Nanobody mutants against a Methylobacteriaceae nucleotidyl transferase domain protein

The target is a polymerase nucleotidyl transferase domain-containing protein from Methylobacteriaceae.

Target sequence: MTTPASVAELVPATAEYPALKTLLEWIEAVYVLEDVLLFGSRAKGSADPDNDWDILVVLPDNADERLLDPLLGYETQRGSGVYADVLCSLKSEFLSDLTVANSRTRDIAGHAVCVFSR

Starting nanobody (both chains are numbered sequentially, without an antibody scheme): QVQLQESGGGLVQPGGSLRLSCAASGFDINFAVMSWVRQAPGEGREWVSGIRVQPDYTDYADSVKGRFTIARDNVKNTLYLLMDSLKSDDTAVYYCAKIRSGGRLLDLSDIISWGQGTQVTVSS

The predicted pose of the binder on its target:
Amino acid sequence: MTTPASVAELVPATAEYPALKTLLEWIEAVYVLEDVLLFGSRAKGSADPDNDWDILVVLPDNADERLLDPLLGYETQRGSGVYADVLCSLKSEFLSDLTVANSRTRDIAGHAVCVFSR
Amino acid sequence: QVQLQESGGGLVQPGGSLRLSCAASGFDINFAVMSWVRQAPGEGREWVSGIRVQPDYTDYADSVKGRFTIARDNVKNTLYLLMDSLKSDDTAVYYCAKIRSGGRLLDLSDIISWGQGTQVTVSS
Repeated sequence: MTTPASVAELVPATAEYPALKTLLEWIEAVYVLEDVLLFGSRAKGSADPDNDWDILVVLPDNADERLLDPLLGYETQRGSGVYADVLCSLKSEFLSDLTVANSRTRDIAGHAVCVFSR
Repeated sequence: QVQLQESGGGLVQPGGSLRLSCAASGFDINFAVMSWVRQAPGEGREWVSGIRVQPDYTDYADSVKGRFTIARDNVKNTLYLLMDSLKSDDTAVYYCAKIRSGGRLLDLSDIISWGQGTQVTVSS
């Protein structure tokens, strides 16, 4: 199977989310990353204003595993002006799980939008 | 859809060796996050070793480092745990596990599928 140049090729780009500006800047400063996706209710257009932001940071396969620590995601979003659940995946692991029936990854890919890409 | 079948357990003397196998189906082990987890009688589950696909990353619990080797055969879609210098403390049921994309190797809550387990008994 041919690997796409980035995960962003698999999902729509979207209009900017001004509320995420600070968070995205902090994510870029903390992570060596390829793409940032928005998923969940805010990506589906079904969010009420109090919903958290569901963020997936797509990392290159050679990324340090310490970047996968959920505490890093929590610390990165804390104080950014939003409440966000910041998750990470390595690119090849994400792409592989797209082929698994009913995986969470397949569900995310079905509605996610790209909010930042290198 | 994801299925994991362990084999290769048994009874072995201290200092002995065993190779555990885990046949995987429903996904390509070449790109999966996998681990071995064990459970001794009356104890909780203990992470033993894990492997990621790229870069080819392996890690081990301190209690087994230098004695155990995790490996995979991408052609056979099979994960291995090569156990050397076995001790009575290694007696446990050993499980093969698939971890979600982006999960941490040491975090058992990231495991999305388990095998049935294979018994390893090291008799003193």

All structures and binding changes here are computed predictions, and none has been checked by experiment.

The first mutant carries Gly102Leu in the nanobody's CDR3, and the modelled interaction gets weaker. In the starting design, the Gly102 backbone hydrogen-bonds to target Glu93. With leucine, the model cannot place the nanobody reliably, perhaps because the loop has no room for a side chain there.

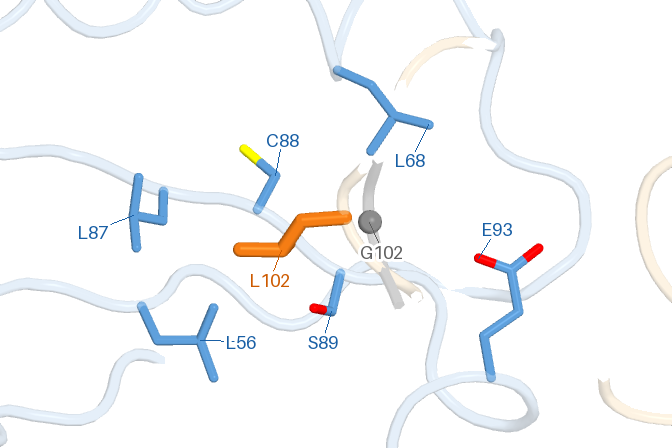
Gly102Leu near target Leu68, Ser89 and Glu93, with the old residue gray, the new one orange and target residues blue, as in every close-up. Each close-up shows one of several predicted models, with close polar atoms joined by dashes; the text follows the consensus of the predictions, so the two can differ.

Ser101His, also made in the starting design, is expected to hurt binding. Ser101 lies against target Glu93 and Asp97, hydrogen-bonds to target Ser89 and the Phe94 backbone, and bonds to Asp97 through its own backbone. The mutant has no dependable pose, and a ring may be too large for so enclosed a spot.

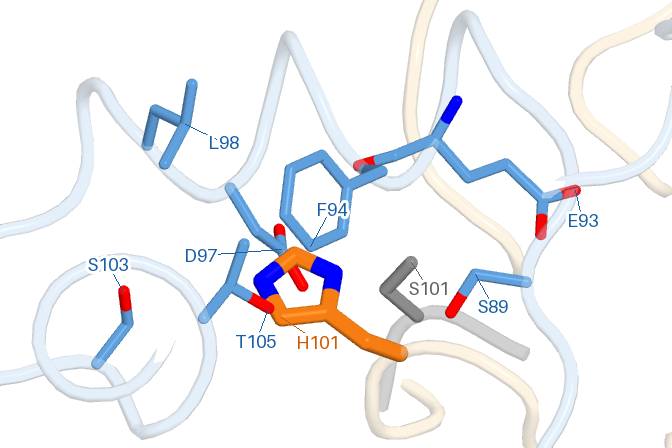
Ser101His overlaid on the earlier pose, with target Ser89, Phe94 and Asp97.

Combining Asp28Glu, Tyr57Gln and Ser101Tyr gives a predicted loss, so the starting design stays. Beforehand, Asp28 in CDR1 only grazes target Ser96, while Tyr57 in CDR2 rests on target Glu65. The mutant's placement is uncertain. Crowding at position 101 would fit the histidine result, but the other mutations may contribute.

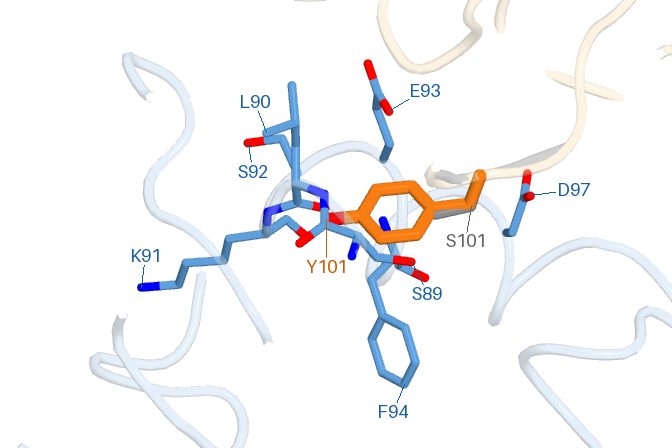
Ser101Tyr overlaid on the earlier pose, with target Ser89, Glu93 and Asp97.

With Ser101Ala, predicted affinity increases, and this becomes the best design so far. Alanine gives up the hydroxyl's bonds to target Ser89 and Phe94, yet keeps the packing against Glu93 and Asp97 and the backbone bond to Asp97. Burying a hydroxyl means stripping water from it, and serine's bonds may not repay that cost.

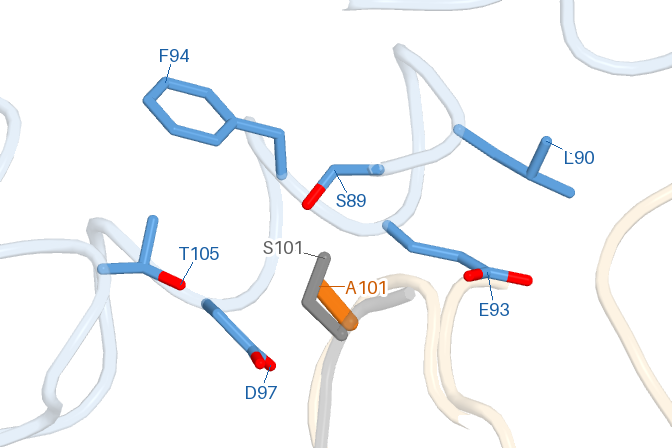
Ser101Ala among target Ser89, Glu93, Phe94 and Asp97.

Adding Asp28Gln, Phe31Asn and Ile99Leu makes the modelled interaction stronger, and all three are carried forward with Ala101. Where Phe31 only brushes target Ser92, Glu93 and Ser96, Asn31 settles against Ser92. Position 28 still grazes Ser96, and position 99 has no consistent target contact with either residue. A small amide plausibly suits this polar helix better than a phenyl ring, though the gain cannot be assigned to one mutation.

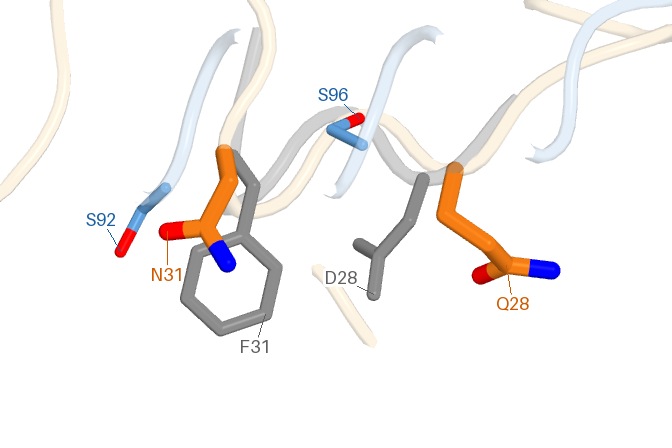
Phe31Asn and Asp28Gln beside target Ser92 and Ser96.

Ala101Ser, made in this new background, is a predicted loss, so alanine stays. Serine regains its hydrogen bonds to target Ser89 and the Phe94 backbone while keeping the Glu93 and Asp97 contacts. Alanine is thus preferred in two backgrounds, a reminder that extra hydrogen bonds need not improve a design.

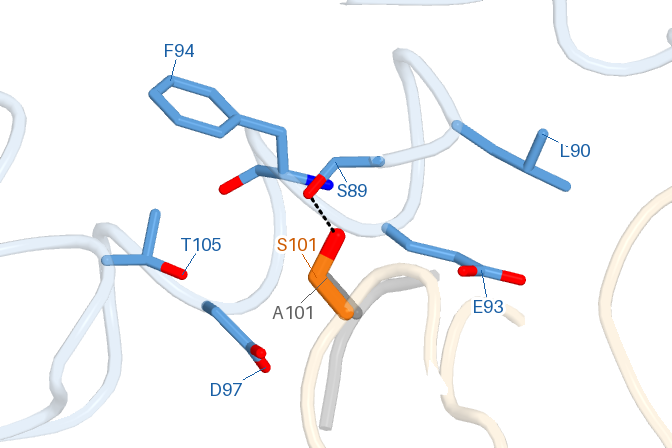
Ala101Ser with target Ser89, Glu93, Phe94 and Asp97.

Arg52Lys in CDR2 leaves the nanobody much less likely to bind, by the model. Arg52 forms salt bridges with both Glu65 and Glu93 of the target, and the lysine mutant yields no reliable complex. Since the charge is unchanged, arginine's reach and broad guanidinium group are probably what let it span the two carboxylates.

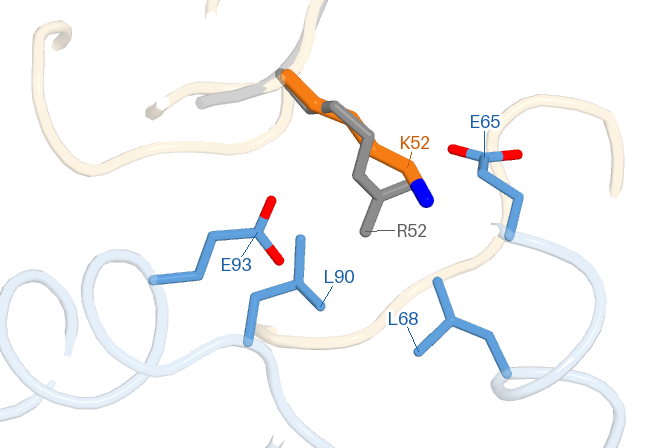
Arg52Lys overlaid on the earlier pose, with target Glu65 and Glu93.

With Lys98Arg, Arg100Phe and Ala101Gln together, predicted affinity decreases sharply. The nanobody adopts a different pose, although position 98 keeps its salt bridge to target Asp97. Arg100 lightly touches target Cys88 and Asp97, whereas Phe100 lies against the target's Leu56, Leu87, Arg104 and Ile108. Gln101 trades alanine's contacts for packing against target Leu68 and Cys88 and a backbone bond to Cys88. These new contacts apparently do not make up for the original arrangement.

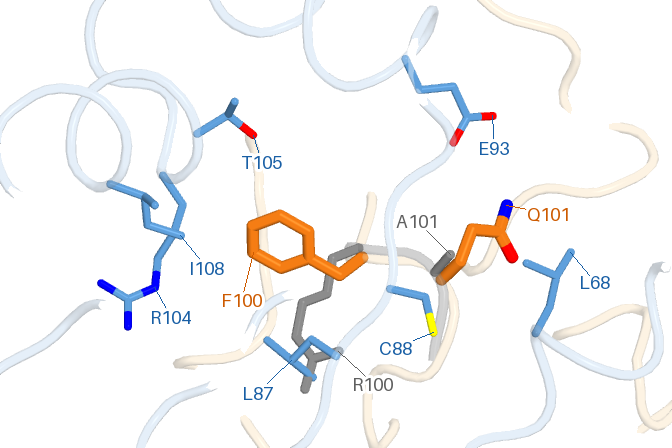
Ala101Gln and Arg100Phe near target Leu68, Leu87 and Cys88, with the earlier nanobody overlaid on the new pose.

The mutant with Phe27Ile, Asn31Ser and Arg104Lys shows a large predicted loss. In the best design so far, Phe27 skims target Val100, Asn31 meets target Ser92, and the nanobody's Arg104 lies along target Leu68 and Asp69, forming a salt bridge with the latter. Lysine may reproduce that fit poorly, but with three mutations and no trustworthy pose, the cause is unresolved.

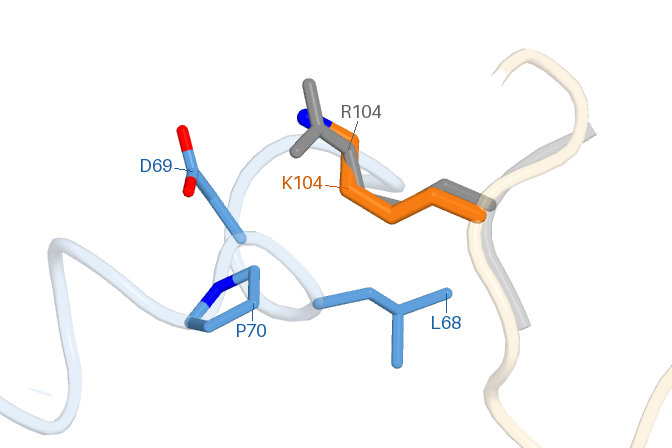
Nanobody Arg104Lys beside target Leu68, Asp69 and Pro70.

Asn31His, Arg52Ile and Gly102Arg together are expected to hurt badly, and the model finds no convincing pose. Isoleucine cannot form Arg52's salt bridges to target Glu65 and Glu93, and Arg102 adds bulk where the backbone meets Glu93. Either could explain the result, and His31 may also play a part.

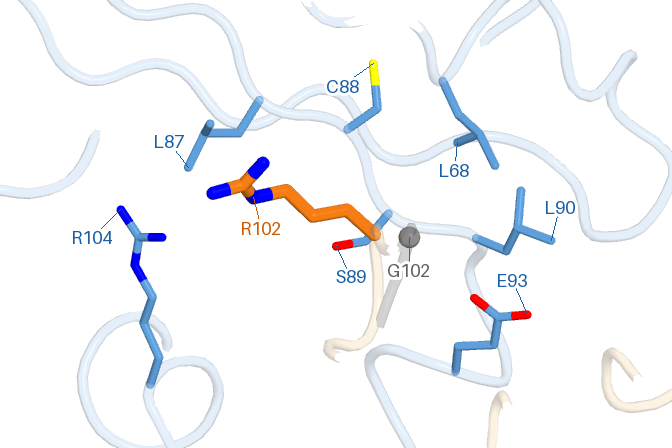
Gly102Arg overlaid on the earlier pose, with target Leu68, Ser89 and Glu93.

For Gln28Asp, Gln54Arg and Gly102Ser, the modelled interaction gets much weaker, and the placement is unreliable. Beforehand, Gln28 has only marginal contact with target Ser96, as does Gln54 with target Asp61 and Asn62. Even serine may be too large at position 102, or the loop may need glycine's backbone freedom, but this mutant does not isolate that change.

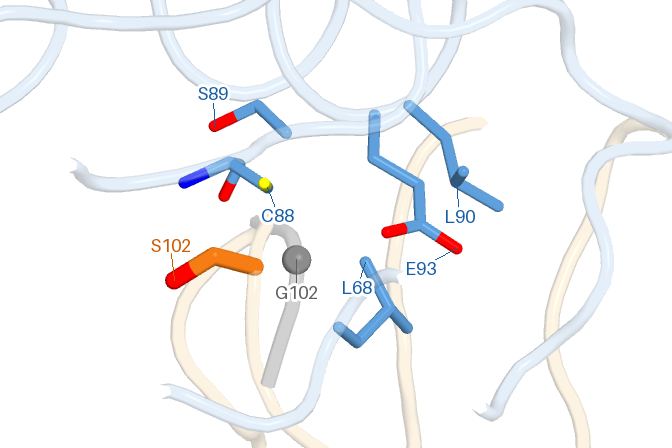
Gly102Ser overlaid on the earlier pose, with target Cys88, Ser89 and Glu93.

Ala101Ile alone causes a large predicted loss. Alanine fits against target Glu93 with its backbone bonded to Asp97, while the isoleucine mutant cannot be placed with confidence. Being nonpolar is evidently not enough here, and the side chain probably has to be small too.

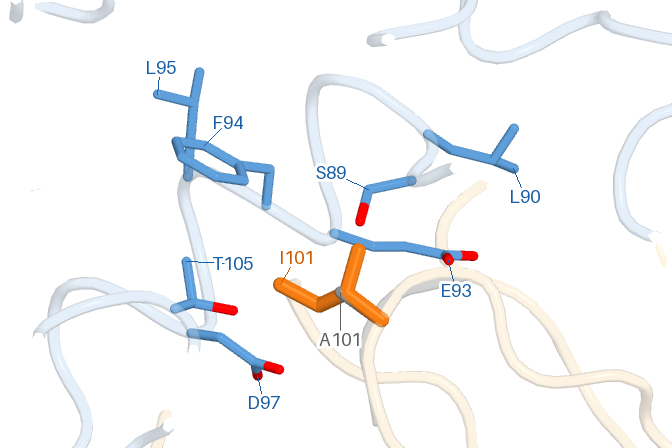
Ala101Ile overlaid on the earlier pose, with target Glu93, Phe94 and Asp97.

Pro55Ser in CDR2 gives a large predicted gain and joins the best design so far. Neither residue makes steady contact with the target, so the differences lie elsewhere. Arg52 now rests on target Leu90, and Arg100 hydrogen-bonds to the target's Cys88 backbone, while nanobody Val53 loses contact with target Asp61, Ser92 and Glu93. Removing proline's backbone constraint may let the loops seat better, although the contacts alone do not establish this.

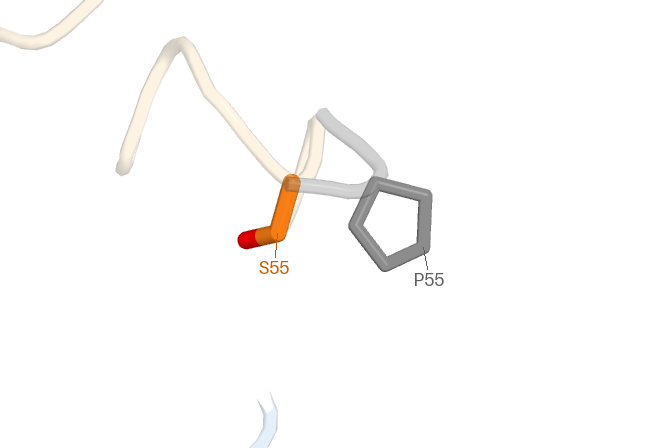
Pro55Ser, with no target residue near enough to be drawn.

When Asn31Leu is added, predicted affinity decreases, so asparagine stays. Leucine keeps the contact with target Ser92 and adds Ser96, but the nanobody's Ala101 loses a backbone hydrogen bond to target Ser89. A hydrophobic side chain may suit these serines poorly, or may nudge CDR3 out of position.

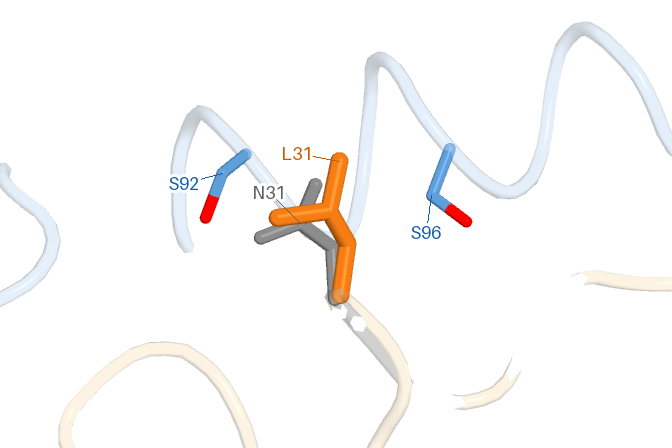
Asn31Leu beside target Ser92 and Ser96.

Arg52Phe makes binding far less likely, by the model, and leaves no credible pose. Phenylalanine might in principle replace arginine's packing against target Leu90, but it cannot pair with Glu65 and Glu93. This again suggests that the salt bridges are central.

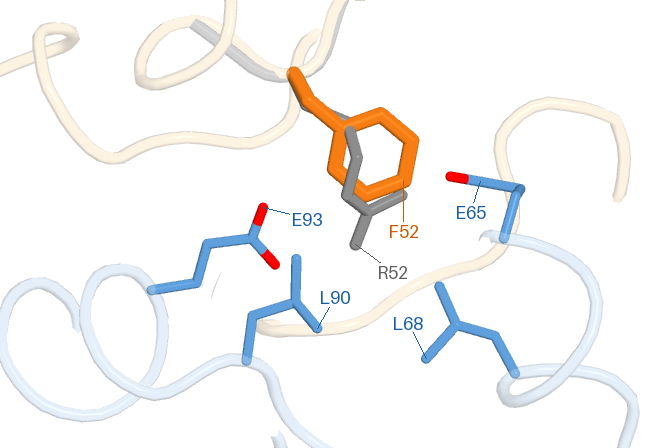
Arg52Phe overlaid on the earlier pose, with target Glu65, Leu90 and Glu93.

The best design overall carries Asp28Gln, Phe31Asn, Pro55Ser, Ile99Leu and Ser101Ala. Its interface is modelled with confidence, and its predicted binding is much stronger than that of the starting design.

Final sequence: QVQLQESGGGLVQPGGSLRLSCAASGFQINNAVMSWVRQAPGEGREWVSGIRVQSDYTDYADSVKGRFTIARDNVKNTLYLLMDSLKSDDTAVYYCAKLRAGGRLLDLSDIISWGQGTQVTVSS

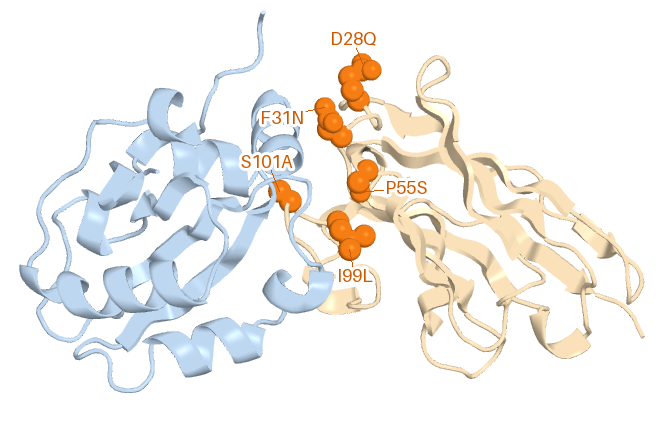
The whole final complex, with the target pale blue, the nanobody pale orange and side chains that differ from the start as orange spheres.

Against this target, the predictions favor basic side chains matched to an acidic surface: nanobody Arg52 between target Glu65 and Glu93, Lys98 on target Asp97, and Arg104 on target Asp69. They also favor very small residues where CDR3 lies closest, with the backbones of Ala101 and Gly102 bonding to target Ser89, Asp97 and Glu93. Around this core, nanobody Asn31, Val33, Gln54, Tyr57 and Arg100 meet target Ser92, Glu93, Asp61, Glu65 and Cys88, respectively. Asparagine is preferred to leucine at position 31, and serine to proline at 55, despite that position's lack of steady contact. The predictions argue against replacing Arg52, even with lysine, putting a hydroxyl or bulk at 101, or adding a side chain at 102.